The binder, an 88-residue minibinder, covered a surface of helices and loops on a DinB-like domain-containing protein from Bacteroidota. All structures and binding outcomes described here were computed, and none was measured.

Target sequence: MTDQEQHIKKNLEVLRNELDQLFDFFENGLDYHKMVYEFWNAKDILGHITFWHESFARNISDLGKGIKPKPLKGKLSEVNIQSVETTKNESIASLIKRLKEAQATIEEFIFDDTIDLIPYKKGSRDYSRSEHLEVVSHHIHKHLTDISKKYGTTKE

Starting binder sequence: MSEAEKLLKKAISLLEKAYKISLKEAIAVFEKYARYFVDNGLDDAAMALLDKLEELPGDEDYDDEIKNTLSIYYKKLDFMGYGIFSNQ

Backbone model:
């Protein structure tokens, strides 16, 4: 196993662990409409995470298939509003299914050595496979931390 | 106008003036105020300033230095999309 493959494997394991914690939280039958941020409740955050995860999956899949990816564009604030608005009427079960399918797609392509740099959003620099896993893992971790503060739990 | 709103208005004005001088000056102003806003929990103000930095090039491709700065703050702010200052 190359050093690059070891880094990808390590960062993929971190991402899987963050996703498992997220799934565990949403399986507990709590009130998921409790506000975590000024405008977003916990369920909105799940939709937001799903939306961004699908963007990663789509971009890496396109690259693996030799298709030029079309990363999300527009101001970050507008993209994040869209992430909640487009997922707002979906059930938690539907969002978890979409998120798991996106993760399966990422895992299908993440060890493909023909993929070098993956776009994140138009306007940002592109990321290596290992770095993109790290960015997404950190994003989910931050949300889990903020959810835990509002629900009075700490997963440790 | 709150103190945060006043400071954001000042930061936006300074960012616009700095951009007319050079990209290097604009990034310096942006990082000074965005760092202050993030460090003080004023994430809405940081997002509004980020929105402004994204606007300034217009339809031009972003320079690598702007892309690097955007990547840093996208990571710091990718957990929110709403705020009282967004889309100014």
């Amino acid at each position: 196993m190359t050093d690059q493959e070891q880094h990808i494997k390590k960062n993929l394991e971190v991402l899987r662990n963050e996703l498992d914690q997220l799934f565990d939280f949403f399986e507990n039958g709590l009130d998921y409409h409790k506000m975590v941020y000024e405008f977003w409740n916990a369920k909105d955050i799940l939709g937001h995470i799903t939306f961004w995860h699908e963007s990663f999956a789509r971009n890496i899949s396109d690259l693996g298939k030799g298709i030029k990816p079309k990363p999300l564009k527009g101001k970050l604030s507008e993209v994040n509003i869209q992430s909640v608005e487009t997922t707002k009427n979906e059930s938690i079960a539907s969002l978890i299914k979409r998120l798991k399918e996106a993760q399966a797609t990422i895992e299908e392509f993440i060890f493909d050595d023909t993929i070098d740099l993956i776009p994140y959003k138009k306007g940002s620099r592109d990321y290596s496979r290992s770095e993109h896993l790290e960015v997404v893992s950190h994003h989910i971790h931050k949300h889990l931390t903020d959810i835990s503060k509002k629900y009075g739990t700490t997963k440790e | 106008m709150s103190e945060a709103e006043k400071l954001l208005k000042k930061a936006i004005s300074l960012l616009e003036k700095a951009y007319k001088i050079s990209l290097k000056e604009a990034i310096a102003v942006f990082e000074k105020y965005a760092r202050y806003f993030v460090d003080n929990g004023l994430d809405d103000a940081a997002m509004a300033l980020l929105d402004k930095l994204e606007e300034l090039p217009g339809d031009e491709d972003y320079d690598d230095e702007i892309k690097n700065t955007l990547s840093i703050y996208y990571k710091k702010l990718d957990f929110m999309g709403y705020g009282i200052f967004s889309n100014q």

The binder's third helix lay along target Lys75, Leu76 and Ser77. Its fourth ran from the target's Lys121–Arg125 loop towards His139, and its tail reached Phe39 and Trp40. Each design was made from, and compared with, the parent sequence, meaning the best design up to that point. Mutated residues always belong to the binder.

With arginine in place of Glu54 and leucine in place of Ser71, interaction with the target was predicted to be strongly disfavoured. Glu54 had formed a salt bridge with target Lys121 and a hydrogen bond to the Leu76 backbone, while Ser71 had bonded to the Arg125 backbone. The variant could not be placed reliably. Charge reversal beside a lysine and loss of the hydroxyl were both plausible causes.

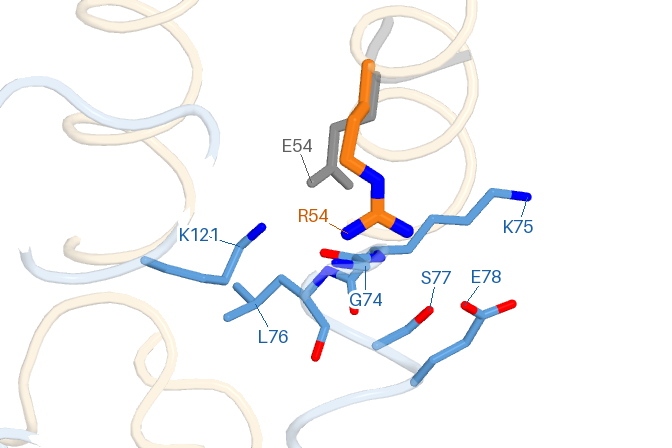
Arginine in place of Glu54, overlaid on the parent pose near target Lys75, Leu76 and Lys121, with the old side chain gray, the new one orange and target residues blue. Only one of the repeated predictions is pictured each time, with dashes for its possible hydrogen bonds; the text counts only contacts that most of the models share.

The next design put phenylalanine in place of both Lys67 and Tyr82, tyrosine in place of Asp78 and aspartate in place of Asn87, which greatly reduced predicted binding. Asp78 had hydrogen-bonded to target Tyr120 and His139, and Tyr82 had rested against Phe39, Trp40 and Ile81; the other two were peripheral. No dependable pose emerged. A rigid ring at position 78 may have fitted poorly, but its effect was not isolated.

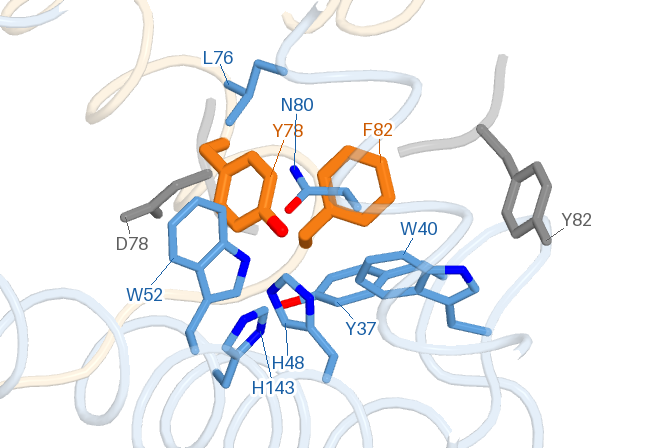
Tyrosine in place of Asp78 and phenylalanine in place of Tyr82, overlaid on the parent pose near target Trp40, His48 and Trp52.

For isoleucine in place of Glu55, phenylalanine in place of Tyr74, methionine in place of Gly81 and aspartate in place of Asn87, binding was expected to be much weaker than the parent's. The mutations removed the carboxylate that paired with target Lys75 and the tyrosine hydroxyl that bonded to Lys121. Either loss could explain the uncertain pose, as could added bulk near Trp40.

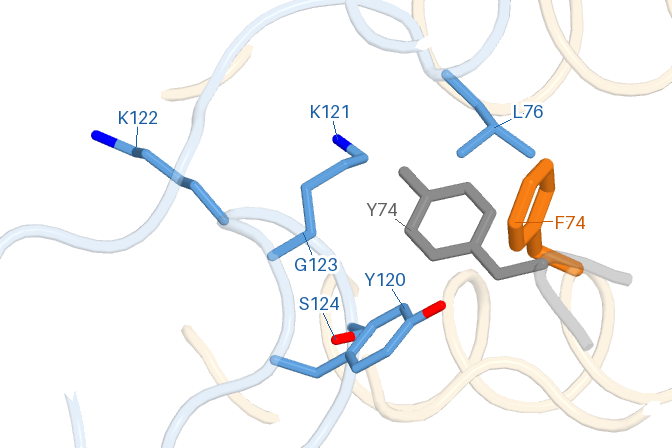
Phenylalanine in place of Tyr74, overlaid on the parent pose near target Leu76, Lys121 and Ser124.

With methionine in place of both Leu50 and Asn87, alanine in place of Tyr74 and arginine in place of Lys75, the modelled interaction was heavily disfavoured. Leu50 had touched target Leu76, and binder Lys75 had touched Val135. Tyr74 had spanned Leu76, Lys121 and Ser124, a space alanine could hardly fill. That truncation was one likely reason why no settled pose was found.

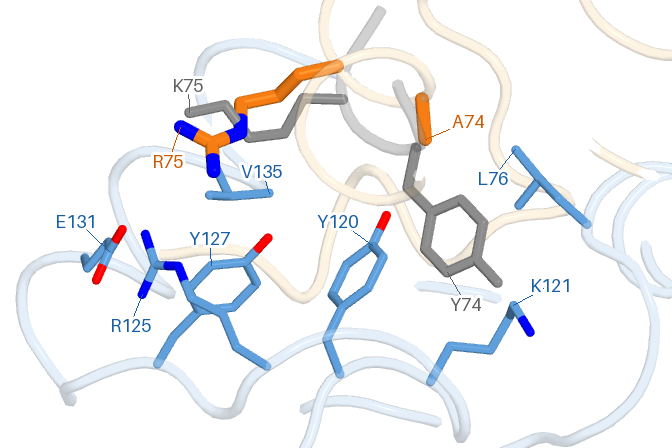
Alanine in place of Tyr74 and arginine in place of Lys75, overlaid on the parent pose near target Leu76, Lys121 and Val135.

Glutamate in place of Asp51, together with asparagine in place of Lys67, reduced predicted binding. Asp51 had lain against target Lys75 and hydrogen-bonded to Ser77, whereas Lys67 only grazed the Gly123–Arg125 stretch. Glutamate kept the charge, but its extra methylene may have misplaced the carboxylate. The variant's position was too uncertain to check this.

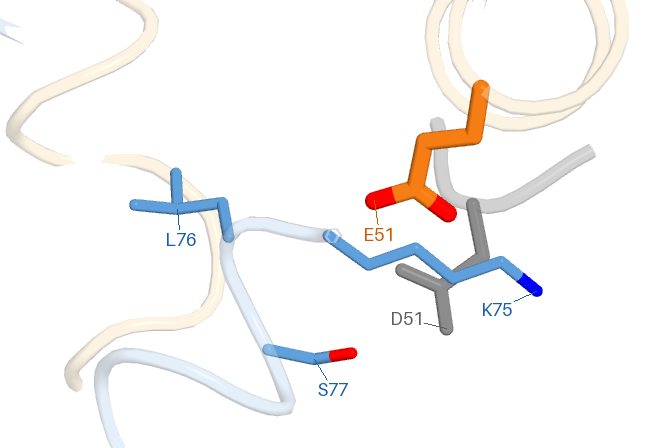
Glutamate in place of Asp51, with target Lys75, Leu76 and Ser77.

For leucine in place of Met47 and lysine in place of Glu55, we expected far weaker binding than the parent's. Met47 had covered target Leu76 and Ser77, and Glu55 had formed a salt bridge with Lys75. No reliable complex was obtained. Setting one lysine opposite another was probably unfavourable, although the branched leucine may also have contributed.

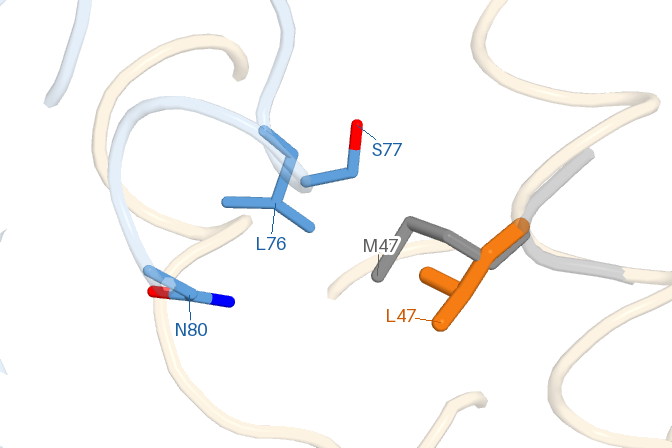
Leucine in place of Met47, overlaid on the parent pose near target Leu76, Ser77 and Asn80.

With glycine in place of Ser71 as the only mutation, interaction was predicted to be strongly disfavoured. The side chain that had bonded to the backbone of target Arg125 was gone, and the binder no longer had a well-defined placement. This suggested that the small hydroxyl was an important anchor, though glycine may also have loosened the fourth helix.

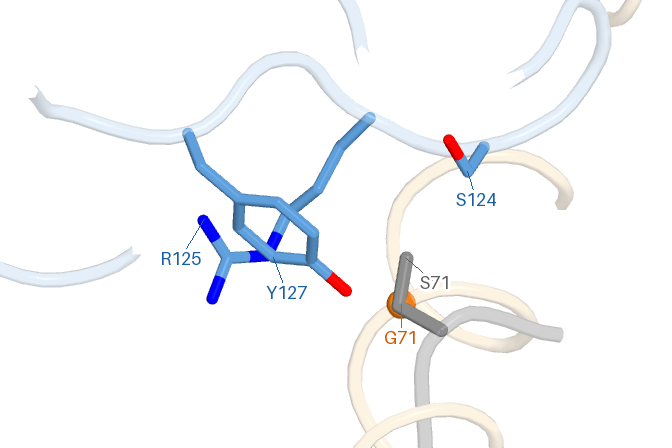
Glycine in place of Ser71, with target Ser124, Arg125 and Tyr127.

Tyrosine in place of Glu55, valine in place of Tyr62, aspartate in place of Lys67 and alanine in place of Asn68 together cut predicted binding sharply. The design gave up the charge pairing with target Lys75 and the ring that had lain over Gly123. It also changed two residues that had skimmed Arg125. With no trustworthy pose, these effects could not be separated.

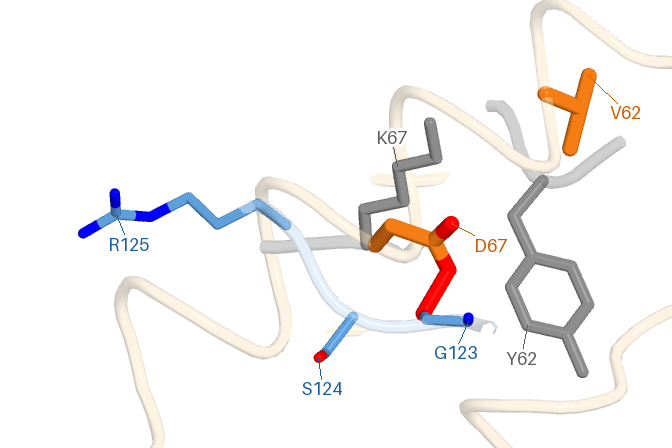
Aspartate in place of Lys67 and valine in place of Tyr62, with target Gly123, Ser124 and Arg125.

For asparagine in place of Lys67 and valine in place of Lys75, expected binding fell well below the parent's. The first lysine had made only glancing contacts, while the second had reached target Val135. The variant's pose was unresolved. Valine is short and a poor helix former, so it may have lost that reach or disturbed the helix.

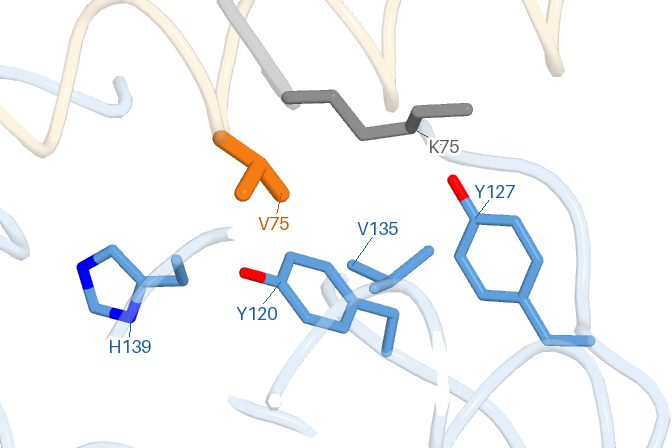
Valine in place of Lys75, with target Tyr127, Val135 and His139.

With alanine in place of Leu70 and methionine in place of Ser71, the computed interaction was markedly disfavoured. Leu70 had sat against target Gly123, which has no side chain to reach back towards a smaller partner. The complex was again poorly defined. Like leucine and glycine before it, methionine at position 71 lacked a hydroxyl for the Arg125 backbone.

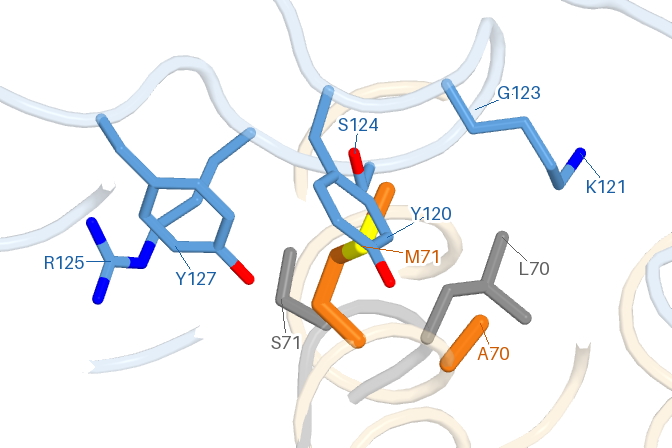
Methionine in place of Ser71 and alanine in place of Leu70, overlaid on the parent pose near target Gly123, Ser124 and Arg125.

Proline in place of Gly81 improved predicted binding. Glycine had only brushed target Trp40, whereas proline nestled against both Tyr37 and Trp40, and binder Asp78 gained a backbone hydrogen bond to Asn80. Proline rings sit well on aromatic faces and restrict the backbone, so the mutation probably both added contact and steadied the tail. This design became the parent sequence.

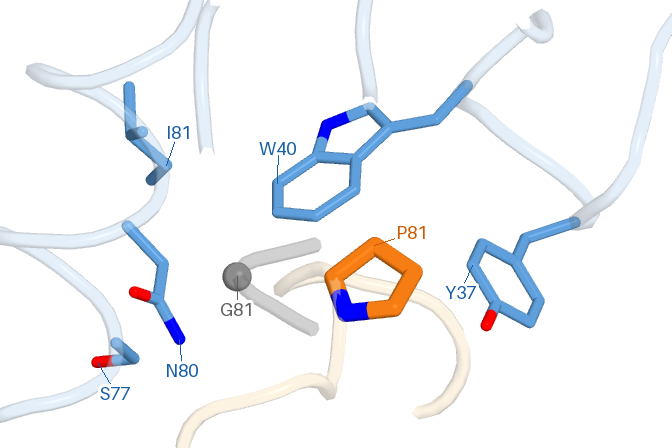
Proline in place of Gly81, with target Tyr37, Trp40 and Asn80.

For isoleucine in place of Leu50, binding was expected to be weaker than the new parent's. Leucine had touched target Leu76, but isoleucine made no consistent contact, and binder Ile84 also lost its contact with Glu38. Because the two side chains are isomers, shape seemed to matter more than hydrophobicity, with isoleucine branching too near the backbone.

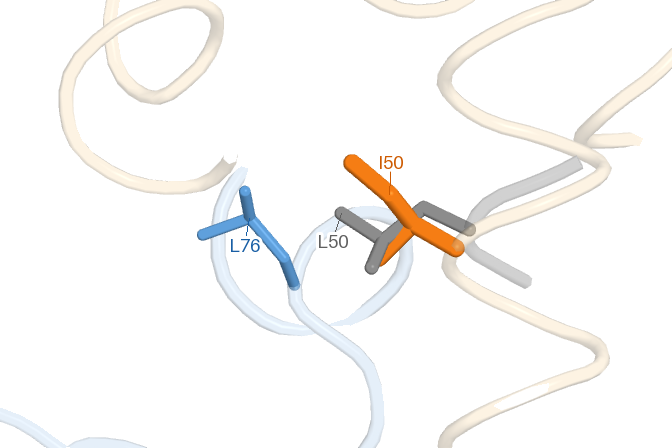
Isoleucine in place of Leu50, with target Leu76.

With arginine in place of Lys67 and tryptophan in place of Tyr74, interaction was predicted to be greatly disfavoured. Lys67 had been marginal, but Tyr74 had fitted among target Leu76, Lys121 and Ser124. The variant had no credible placement. The larger indole may have crowded this site and, like phenylalanine and alanine, could not supply tyrosine's hydroxyl to Lys121.

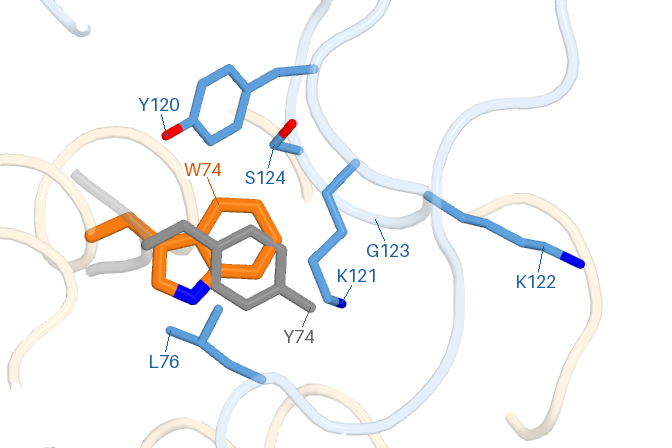
Tryptophan in place of Tyr74, with target Leu76, Lys121 and Ser124.

Aspartate in place of Tyr74, leucine in place of Lys75, glutamate in place of Phe79 and tyrosine in place of Gly83 lowered modelled binding substantially. In this parent, Lys75 touched target Tyr127 and Val135, Phe79 lay against Lys142 and His143, and Gly83 grazed Phe39. The new contacts could not be established. Exchanging two interface rings for carboxylates probably cost nonpolar contact, notably with Leu76.

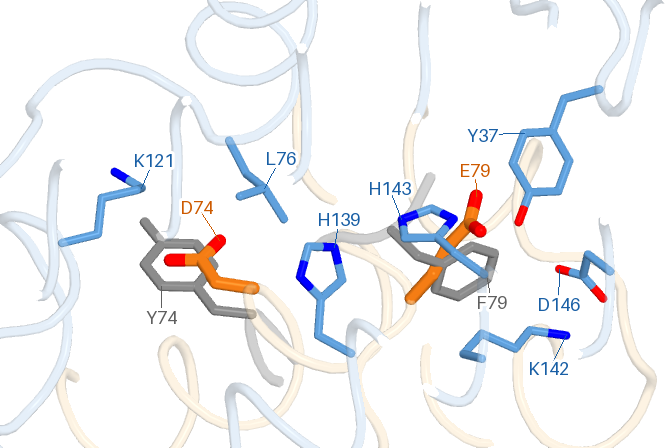
Glutamate in place of Phe79 and aspartate in place of Tyr74, overlaid on the parent pose near target Leu76, Lys121 and Lys142.

For arginine in place of Lys67 and phenylalanine in place of Lys75, we expected stronger binding than the parent's. Arg67 lay along target Ser124 and Arg125 and made a backbone-to-backbone hydrogen bond with the latter. Phe75 met Val135 and His138 and removed a positive charge from beside Arg125. Valine and leucine had also removed that charge in poorer designs, so the ring's reach may have mattered, although none of these mutations was tested alone.

Elsewhere, binder Asp59 and Glu60 gained salt bridges to target Lys122, and Phe79 gained His138 while losing His143. Asp78 lost contacts with His48 and His139. Both mutations were carried forward, and the tolerance of Arg67 here pointed to tryptophan as the likelier problem in their earlier pairing.

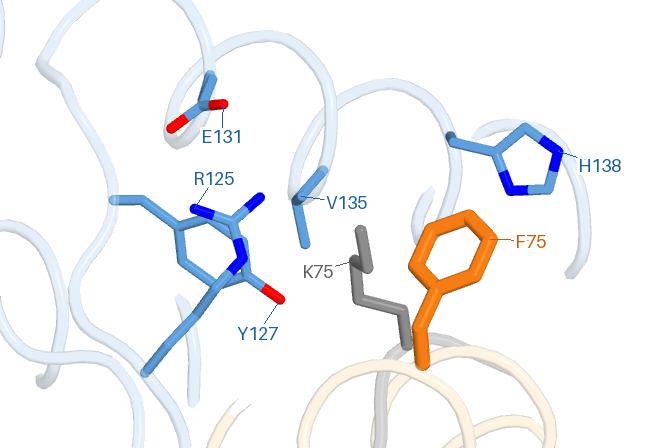
Phenylalanine in place of Lys75, with target Arg125, Val135 and His138.

With glutamate in place of Asp59, serine in place of Phe79, valine in place of Met80 and arginine in place of Tyr82, interaction was predicted to be strongly favoured. The longer Glu59 lay against target Lys122 and bonded to the Gly123 backbone, though the salt bridges from positions 59 and 60 were lost. Val80 made a backbone hydrogen bond to Asn80, which Met80 had only skimmed in the parent, and Arg82 touched Phe39 where tyrosine had touched Ile81.

Ser79 made only light contacts where phenylalanine had pressed against target His138, His139 and Lys142. However, binder Asp78 recovered its contacts with His48 and His139, so a smaller neighbour may have let it seat more closely. No single mutation could be credited, and all four entered the parent sequence.

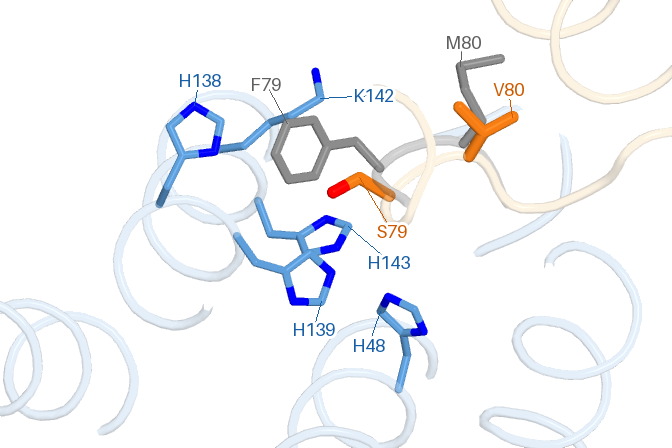
Serine in place of Phe79 and valine in place of Met80, with target His48, His139 and Lys142.

Glycine in place of Ala48 and methionine in place of Asp78 improved predicted binding. Position 48 made no lasting target contact before or after, so contacts did not explain any part it played. Met78 gave up the hydrogen bond to target Tyr120 but kept the backbone bonds to His48 and Asn80, and its side chain settled among Trp52, Tyr120 and His139. Flexible, nonpolar methionine plausibly suited this aromatic pocket better than aspartate or the rigid tyrosine tried earlier. Binder Glu59 also regained a salt bridge to Lys122, and both mutations were kept.

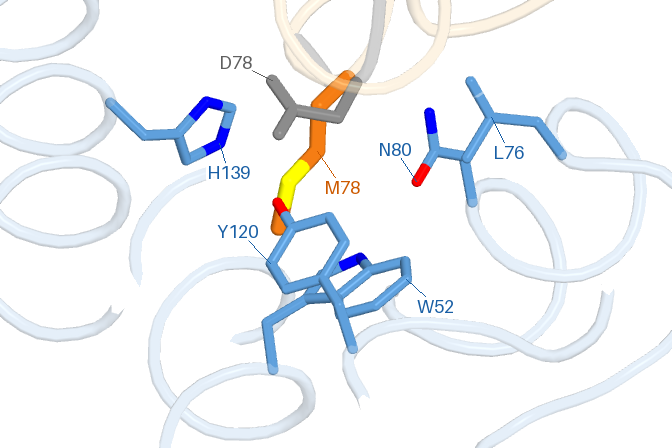
Methionine in place of Asp78, with target Trp52, Tyr120 and His139.

This last design was the best overall, with a confidently modelled interface and far stronger predicted binding than the starting sequence.

Final binder sequence: MSEAEKLLKKAISLLEKAYKISLKEAIAVFEKYARYFVDNGLDDAAMGLLDKLEELPGEEDYDDEIRNTLSIYYFKLMSVPRGIFSNQ

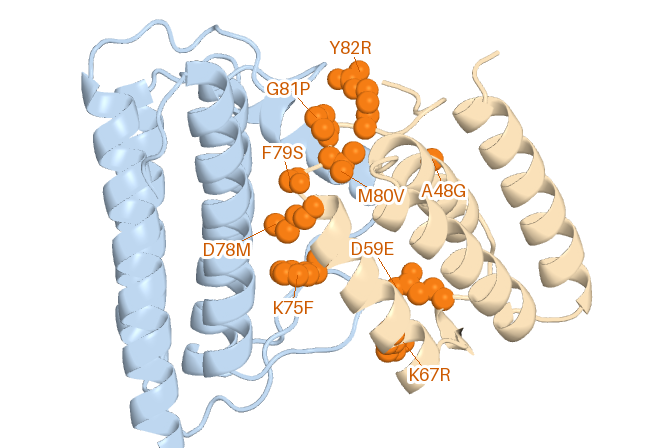
The final complex, with the target pale blue, the binder pale orange and side chains that differ from the start shown as orange spheres.

Taken together, the predictions favoured acidic binder residues facing the target's lysines: Asp51 and Glu55 at Lys75, Glu54 at Lys121 and Glu59 at Lys122. They favoured close-fitting nonpolar groups around target Leu76, supplied by Met47, Leu50 and Tyr74, whose hydroxyl also bonded to Lys121. The target's Gly123–Arg125 backbone was best met by hydrogen bonds from Ser71 and Arg67, with Tyr62 and Leu70 covering Gly123. Further along, the preferred arrangement was an aromatic ring at position 75 for Val135 and His138, a flexible nonpolar chain at 78 for the Trp52 pocket, a small residue at 79, and proline at 81 against Tyr37 and Trp40.

The clearest things to avoid, each predicted from a single mutation, were glycine at position 71 and isoleucine at 50. Designs that otherwise replaced Ser71, replaced Tyr74 or removed the negative charge at 54 or 55 were also consistently disfavoured in the predictions, although that evidence came from combined mutations.